# Changing a minibinder against uridine kinase, mutant by mutant

The target was uridine kinase from Eubacteriales.

Target sequence: MESLEALLELLTPLARLGRPALAAIDGRCGSGKSTLAGLAAHRLGCPLFHMDDFFLPPALRTQERYAAPGGNVHYERVEAELLRPLRETGAACFRPFDCRSMDFSAPIRAELTGLALVEGSYALHPALRGWYDRAVFLTCSPGEQRLRLLAREGPKRLPAFLERWIPLEEAYFQSTGLPGGCDLVLDTTP

Starting binder sequence: MEEYRLKITEKQFERLVKYLRDRIKRREILSDGKTVVDIAVDGEVKQRLIYDKKTDELTLEEL

Here is the predicted structure of the unmutated complex.
């Protein structure tokens, strides 16, 4: 698995320093971010955090918020509840947002003693970018993205991705210049 | 019945089938040459793929 080995080559030096470090794995939905980050976190024995725990609560789901590049994620809570406390104090207590219940779930306590990974779309939002020591971007071709999303989400949910969620991601990439400035860019197209 | 169509190559169709393989309950080639794949959702067959390699058309049906 060439993508995993490249990611491990980048991250292993950070994991071996024995001091706090954060790496972001952003990229296109359907590119395999969650799978690859999970494999890397397991191999390195490090914590993994997910941007999917930080969806917008209902009160913020406005047309204006979605129109802003990267506005689809609650990046303010990612900073306030996770990244800033981890970096400044070594510990965080964050509240995942659960879209099934449409409410916050029980807080999760986390510590940062060595390397930790943050994976998910919008992880490198400009408000968050400065907290990371390494930036990774995963992509795949549009055709492969569509196939993987069809398999994952099914035919009923796929149109929302094609018509809304993917265009929002692309606007965010264009606005921020991603993957420019990343330490590693991986294309998972077979 | 809800239905979604897209154009994909046979290679893409085979890759889609590979991604779904743990949920496939039936795969067969019909007399007209189309391939049908039945997909389980929560253990019950709820989705059907119909692929026509002559037209590169995939139809997805909710059962």
């Amino acid at each position: 698995m060439e993508s995993l080995e490249a990611l491990l080559e980048l991250l292993t030096p950070l994991a071996r320093l024995g001091r706090p470090a954060l790496a972001a794995i952003d990229g296109r939905c359907g590119s395999g971010k969650s799978t690859l980050a999970g494999l890397a976190a397991h191999r390195l024995g490090c914590p993994l955090f997910h941007m999917d725990d930080f969806f917008l609560p209902p009160a913020l789901r406005t047309q204006e918020r979605y129109a802003a590049p990267g506005g689809n994620v609650h990046y303010e809570r990612v900073e306030a509840e996770l990244l800033r406390p981890l970096r400044e104090t070594g510990a965080a207590c964050f509240r995942p947002f659960d879209c099934r219940s449409m409410d916050f779930s029980a807080p999760i306590r986390a510590e940062l003693t060595g390397l930790a990974l943050v994976e998910g779309s919008y992880a490198l939002h400009p408000a968050l970018r400065g907290w990371y020591d390494r930036a990774v971007f995963l992509t795949c071709s549009p055709g492969e993205q569509r196939l993987r999303l069809l398999a994952r989400e099914g035919p009923k949910r796929l149109p929302a991705f094609l018509e809304r969620w993917i265009p929002l991601e692309e606007a965010y990439f264009q606005s921020t210049g991603l993957p420019g400035g990343c330490d590693l860019v991986l294309d998972t197209t077979p | 019945m809800e239905e979604y169509r897209l154009k994909i190559t046979e290679k893409q169709f085979e890759r889609l089938v590979k991604y779904l393989r743990d949920r496939i309950k039936r795969r067969e080639i019909l007399s007209d040459g189309k391939t049908v794949v039945d997909i389980a959702v929560d253990g019950e067959v709820k989705q059907r793929l119909i692929y026509d390699k002559k037209t590169d058309e995939l139809t997805l049906e909710e059962l």

All structures and binding changes described here were computed predictions, not measurements.

## 1. R to Y at position 23

The predicted interface was far worse than that of the running best, here the starting design. From a binder loop, R23 had made a hydrogen bond to the backbone of target A151. The mutant could not be placed reliably, but a rigid tyrosine may have lacked the reach of a long, flexible arginine.

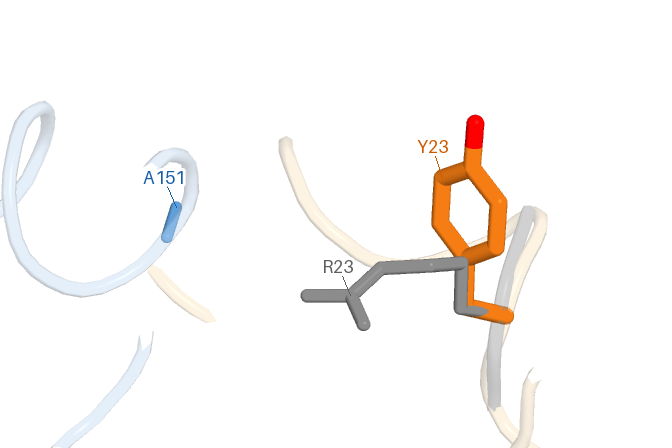
R (gray) to Y (orange) at position 23, overlaid on the earlier pose, with target A151 in blue. The close-ups each come from a single predicted structure, whose polar contacts are dashed; some don't hold up in repeat predictions, and the text doesn't count them.

## 2. L to F at position 16 and L to I at position 58

With these changes, the complex was expected to be much less stable. L16, in the binder's first helix, had rested against target L150 and A151, while L58, in its fifth strand, only grazed L150. The new contacts were uncertain, and this mutant alone could not show which change was responsible.

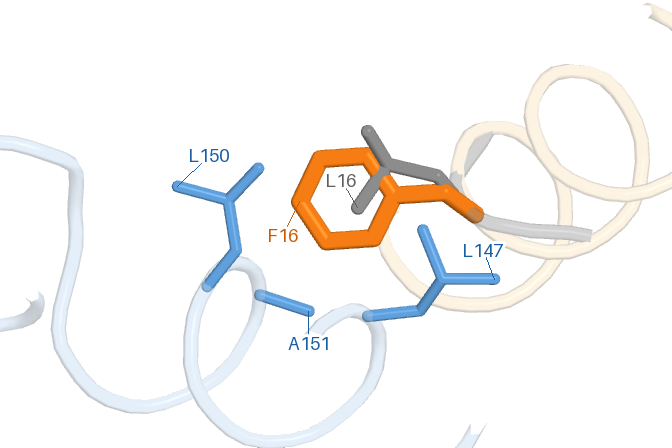
L to F at position 16, overlaid on the earlier pose, with target L147, L150 and A151.

## 3. R to H at position 15

In short, the prediction was much worse binding. R15, in the binder's first helix, had formed a salt bridge with target E144 and touched P190. No dependable arrangement emerged for the mutant. Histidine is shorter and mostly uncharged at neutral pH, so it probably could not sustain the bridge.

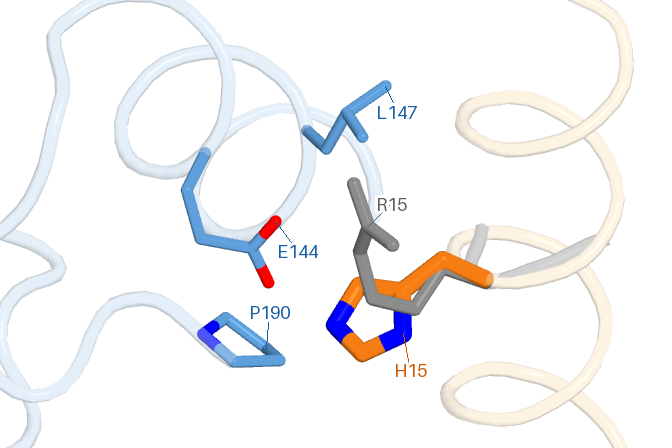
R to H at position 15, overlaid on the earlier pose, with target E144, L147 and P190.

## 4. L to F at position 16

The computed verdict on binding was strongly unfavorable, so this change was damaging even without its earlier partner at position 58. Where the ring settled was unclear. Phenylalanine is hydrophobic like leucine, which suggested a problem of size or shape beside target L150 and A151.

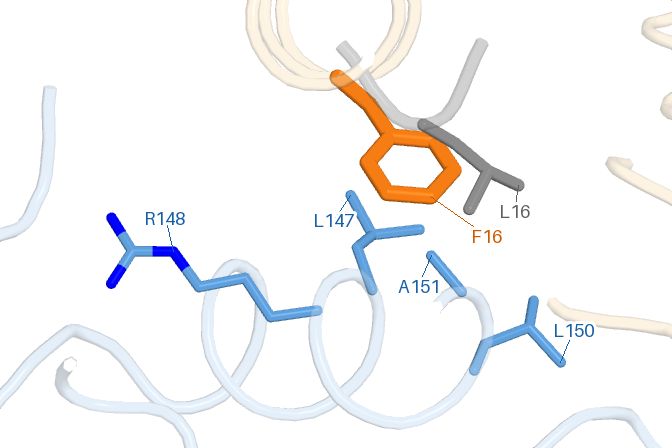
L to F at position 16, with target L147, R148, L150 and A151.

## 5. L to K at position 60

This change compromised predicted affinity. L60, in the binder's fifth strand, had lain against target L150 and P155, both nonpolar. The mutant's placement was unresolved, but neither residue could have offered a charged lysine much compensation for leaving water.

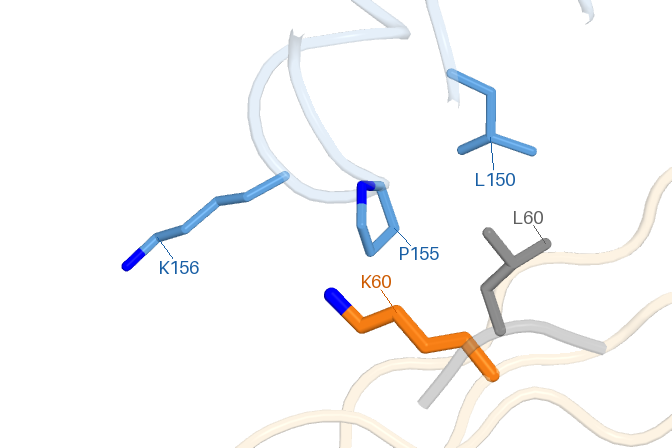
L to K at position 60, overlaid on the earlier pose, with target L150, P155 and K156.

## 6. Y to F at position 19 and L to V at position 58

The modelled interface was worse than that of the running best. Y19, in the binder's first helix, had leaned on target E144 and R148 and hydrogen-bonded to both. Phenylalanine kept the ring without its hydroxyl, while valine shortened a side chain that scarcely reached target L150. The new geometry was uncertain, and the two effects could not be separated.

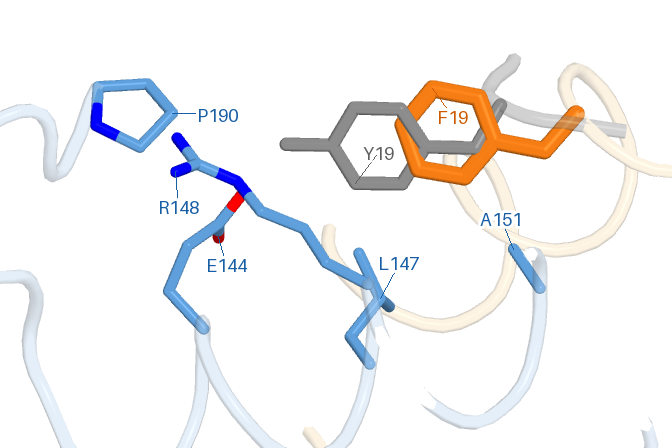
Y to F at position 19, with target E144, L147, R148, A151 and P190.

## 7. Y to L at position 19

With this change, the complex was predicted to be far more stable, and the mutant became the running best. L19 gave up tyrosine's hydrogen bonds to target E144 and R148 and settled against L147 and R148. Binder R15 also gained contact with target L147, although it came near the like charge of R148.

A compact nonpolar side chain apparently fitted this stretch of target helix better than a ring. Hydrogen bonds at an interface replace bonds to water, so they can be worth less than a snug fit.

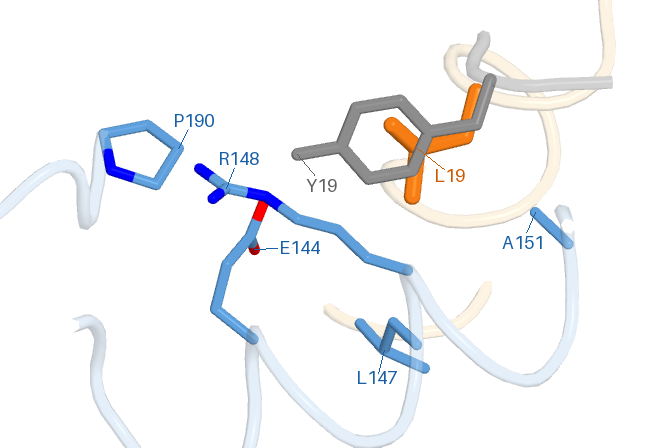
Y to L at position 19, with target E144, L147, R148, A151 and P190.

## 8. L to Y at position 20

The prediction, in brief, was little change in binding, and the mutant was not kept. In the binder's first helix, Y20 met target A151 as leucine had, while nearby L16 traded contact with target A151 for L147. Position 20 seemed to have room for a ring but gained nothing from it.

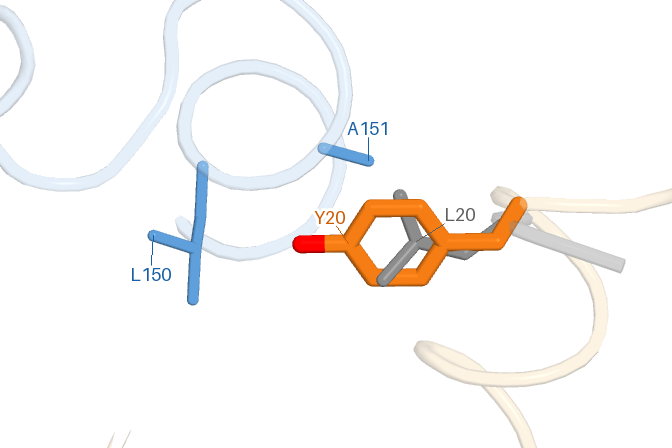
L to Y at position 20, with target L150 and A151.

## 9. R to A at position 15

The predicted effect on binding was very unfavorable. In the running best, R15 paired with target E144 and lay against L147. The mutant had no trustworthy placement, but alanine could supply neither the charge nor the reach. As with histidine, the result suggested that the salt bridge mattered, even with target R148 close by.

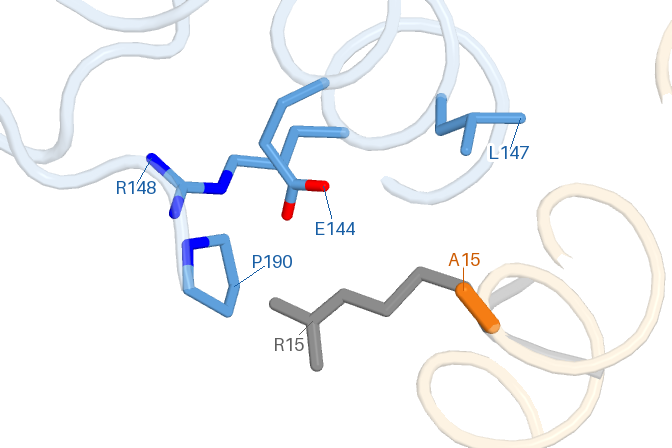
R to A at position 15, with target E144, L147, R148 and P190.

## 10. L to V at position 6 and L to Y at position 16

Together these changes sharply reduced predicted affinity. L6, in the binder's first strand, had touched target R146, and L16 had covered target L150 and A151. Their replacements could not be located with confidence. The earlier phenylalanine result made the ring at position 16 a plausible cause, though valine may have contributed.

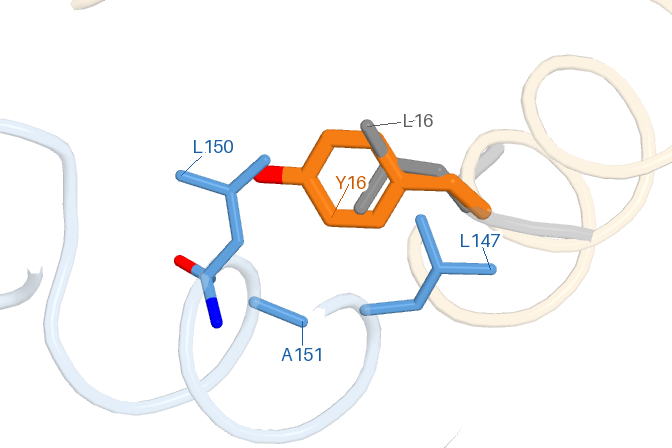
L to Y at position 16, with target L147, L150 and A151.

## 11. Q to F at position 12

The computed interface was far poorer than that of the running best. Q12, in the binder's first helix, had sat against target L147. A leucine neighbor might seem to invite phenylalanine, so that contact did not explain the loss, and the mutant's structure was too uncertain to help.

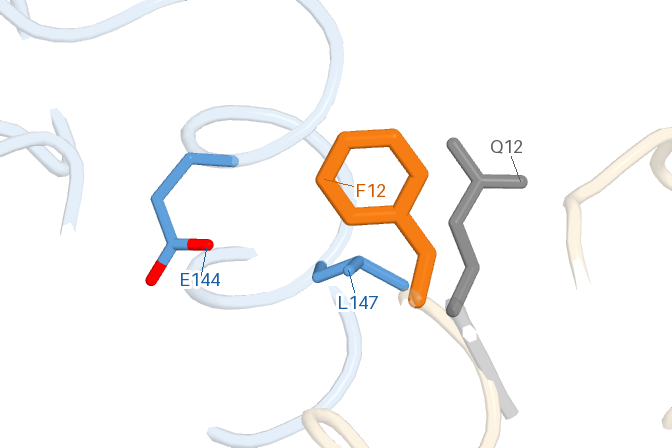
Q to F at position 12, with target E144 and L147.

## 12. K to Q at position 7

The complex was expected to be about as stable as before, and the change was not carried forward. On the binder's first strand, lysine and glutamine alike only brushed target R146. Neighboring L6 lost its contact with R146 at no evident cost, suggesting that this edge of the interface contributed little.

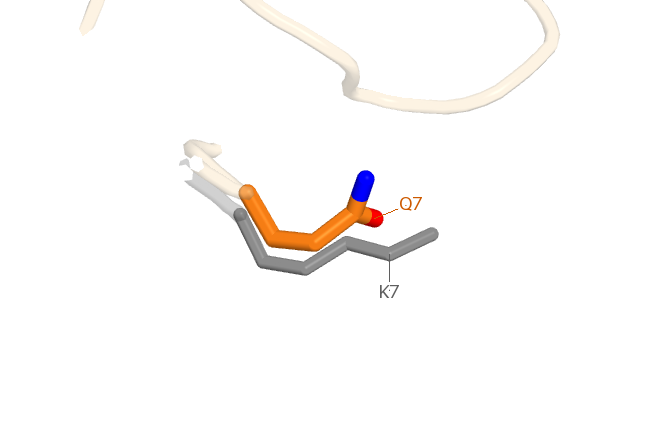
K to Q at position 7, with no target residue near enough to be drawn.

## 13. R to P at position 23

Put simply, much weaker binding was predicted. Proline could not donate the hydrogen bond that arginine had made to the backbone of target A151, and it may also have distorted the binder's loop. No reliable pose confirmed this, but both replacements tried here pointed to a need for arginine's long donor side chain.

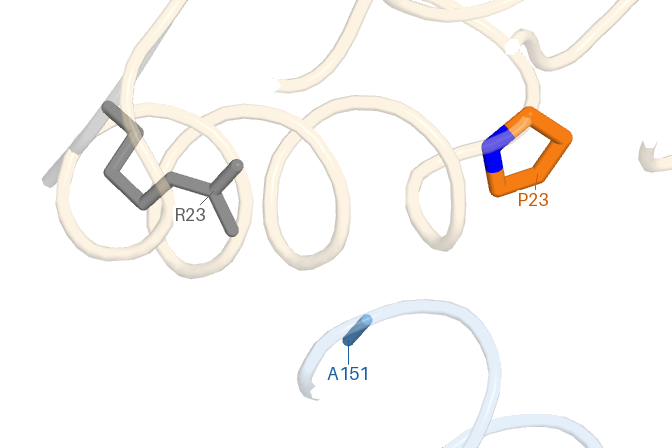
R to P at position 23, overlaid on the earlier pose, with target A151.

## 14. L to W at position 19

The modelled verdict on binding was heavily unfavorable. Binder L19 had fitted against target L147 and R148, whereas tryptophan's contacts could not be established. Its double ring was probably too bulky, in keeping with leucine's advantage over tyrosine.

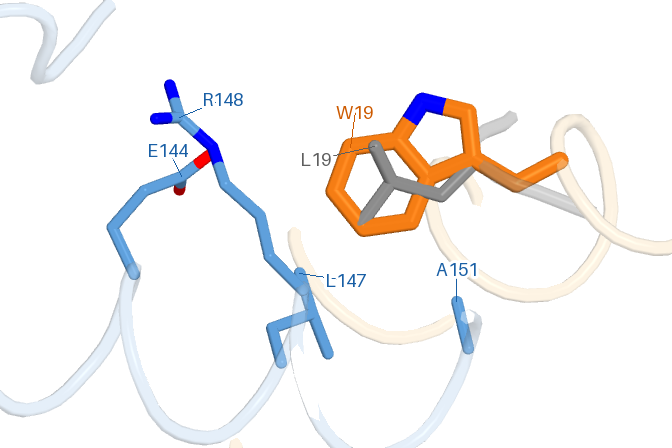
L to W at position 19, with target E144, L147, R148 and A151.

## 15. E to V at position 62

This change boosted predicted affinity and joined L19 in the running best. E62, in the binder's fifth strand, had rested on target P155 and K156. Valine only skimmed P155, and binder L6 lost its contact with target R146. These reduced contacts did not explain the gain.

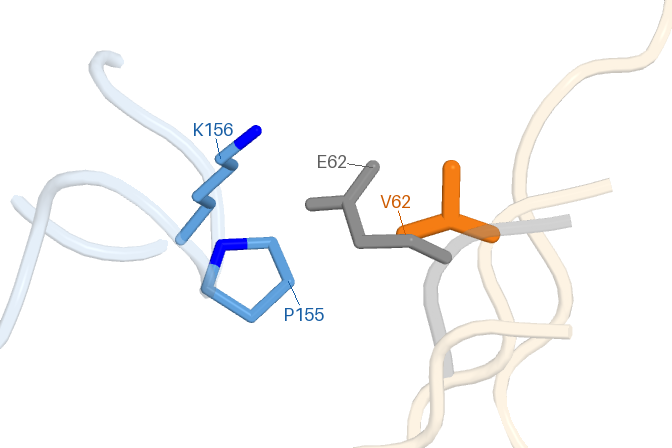
E to V at position 62, with target P155 and K156.

## 16. L to E at position 19

The predicted interface fell far below that of the running best, in which L19 touched target L147, R148 and A151. The mutant's pose was in doubt. Although glutamate might have paired with target R148, placing a negative charge beside nonpolar L147 and A151, and near E144, probably cost more.

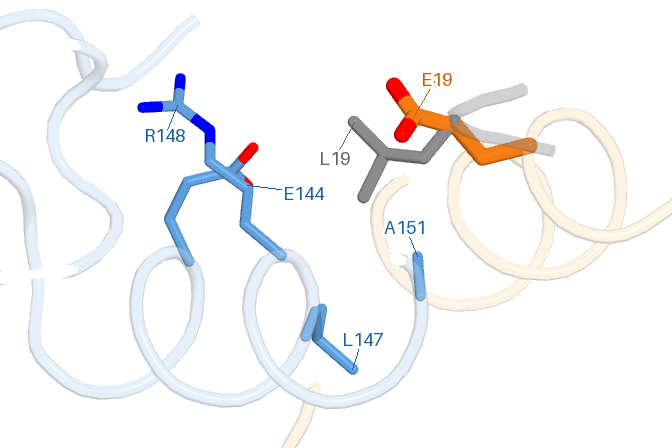
L to E at position 19, with target E144, L147, R148 and A151.

## 17. Q to W at position 47 and L to I at position 60

With both changes, the complex was computed to be more stable, and this mutant became the running best. Q47, in the binder's fourth strand, had hardly reached target P155, but W47 spread across A151, G154 and P155. Binder I60 kept leucine's contacts with target L150 and P155.

Alanine and glycine leave room for a broad ring, and proline often stacks well against aromatics. Tryptophan's added coverage was therefore a plausible explanation, but neither change was tested alone, so the gain belonged to the pair.

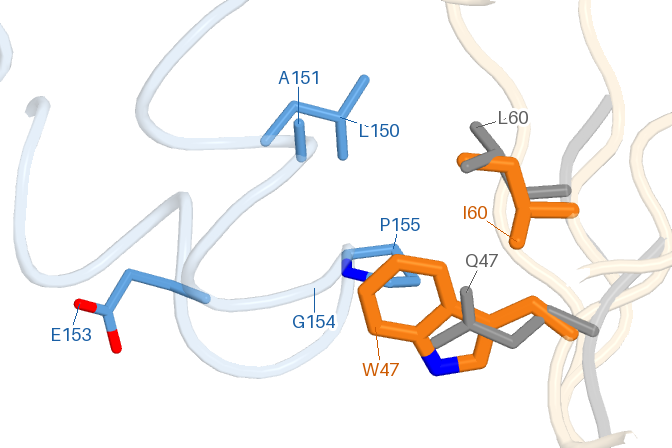
Q to W at position 47 and L to I at position 60, with target L150, A151, E153, G154 and P155.

## 18. L to G at position 16

The short version was far worse predicted binding. Glycine removed the side chain that had met target L150 and A151, and its flexibility may have loosened the binder's first helix. The mutant could not be positioned with confidence. Taken with the aromatic replacements, this suggested that the site called for something close to leucine's size.

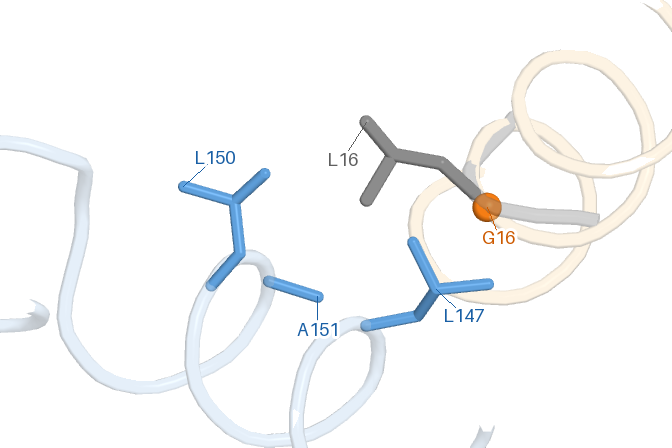
L to G at position 16, overlaid on the earlier pose, with target L147, L150 and A151.

## The final design and what the target wanted

The best design overall was mutant 17, predicted to bind far better than the start, with a confidently modelled interface. It carried Y to L at position 19, Q to W at position 47, L to I at position 60 and E to V at position 62.

Final binder sequence: MEEYRLKITEKQFERLVKLLRDRIKRREILSDGKTVVDIAVDGEVKWRLIYDKKTDELTIEVL

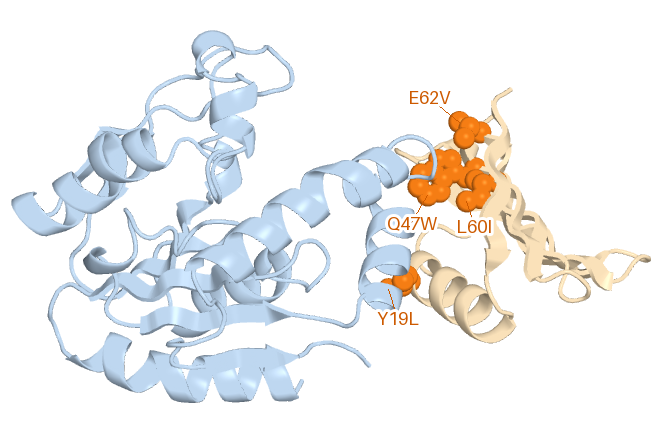
The whole final complex, with the target pale blue, the binder pale orange and side chains that differ from the start as orange spheres.

The predictions favored medium-sized aliphatic side chains against the target's helical patch of L147, L150 and A151, especially leucine at binder positions 16 and 19. Around them, they favored glutamine at 12, arginine at 15 for the salt bridge to target E144, and arginine at 23 for the hydrogen bond to the backbone of target A151. Position 20 accepted leucine or tyrosine.

At the target loop around P155, the favored design offered tryptophan at 47 together with isoleucine at 60, alongside Y4, which was never varied. Valine was preferred to glutamate at 62, for reasons that remained unclear.

The predictions argued against aromatic rings or glycine at binder position 16, large rings or a negative charge at 19, phenylalanine at 12, lysine at 60, and giving up the arginine at either 15 or 23.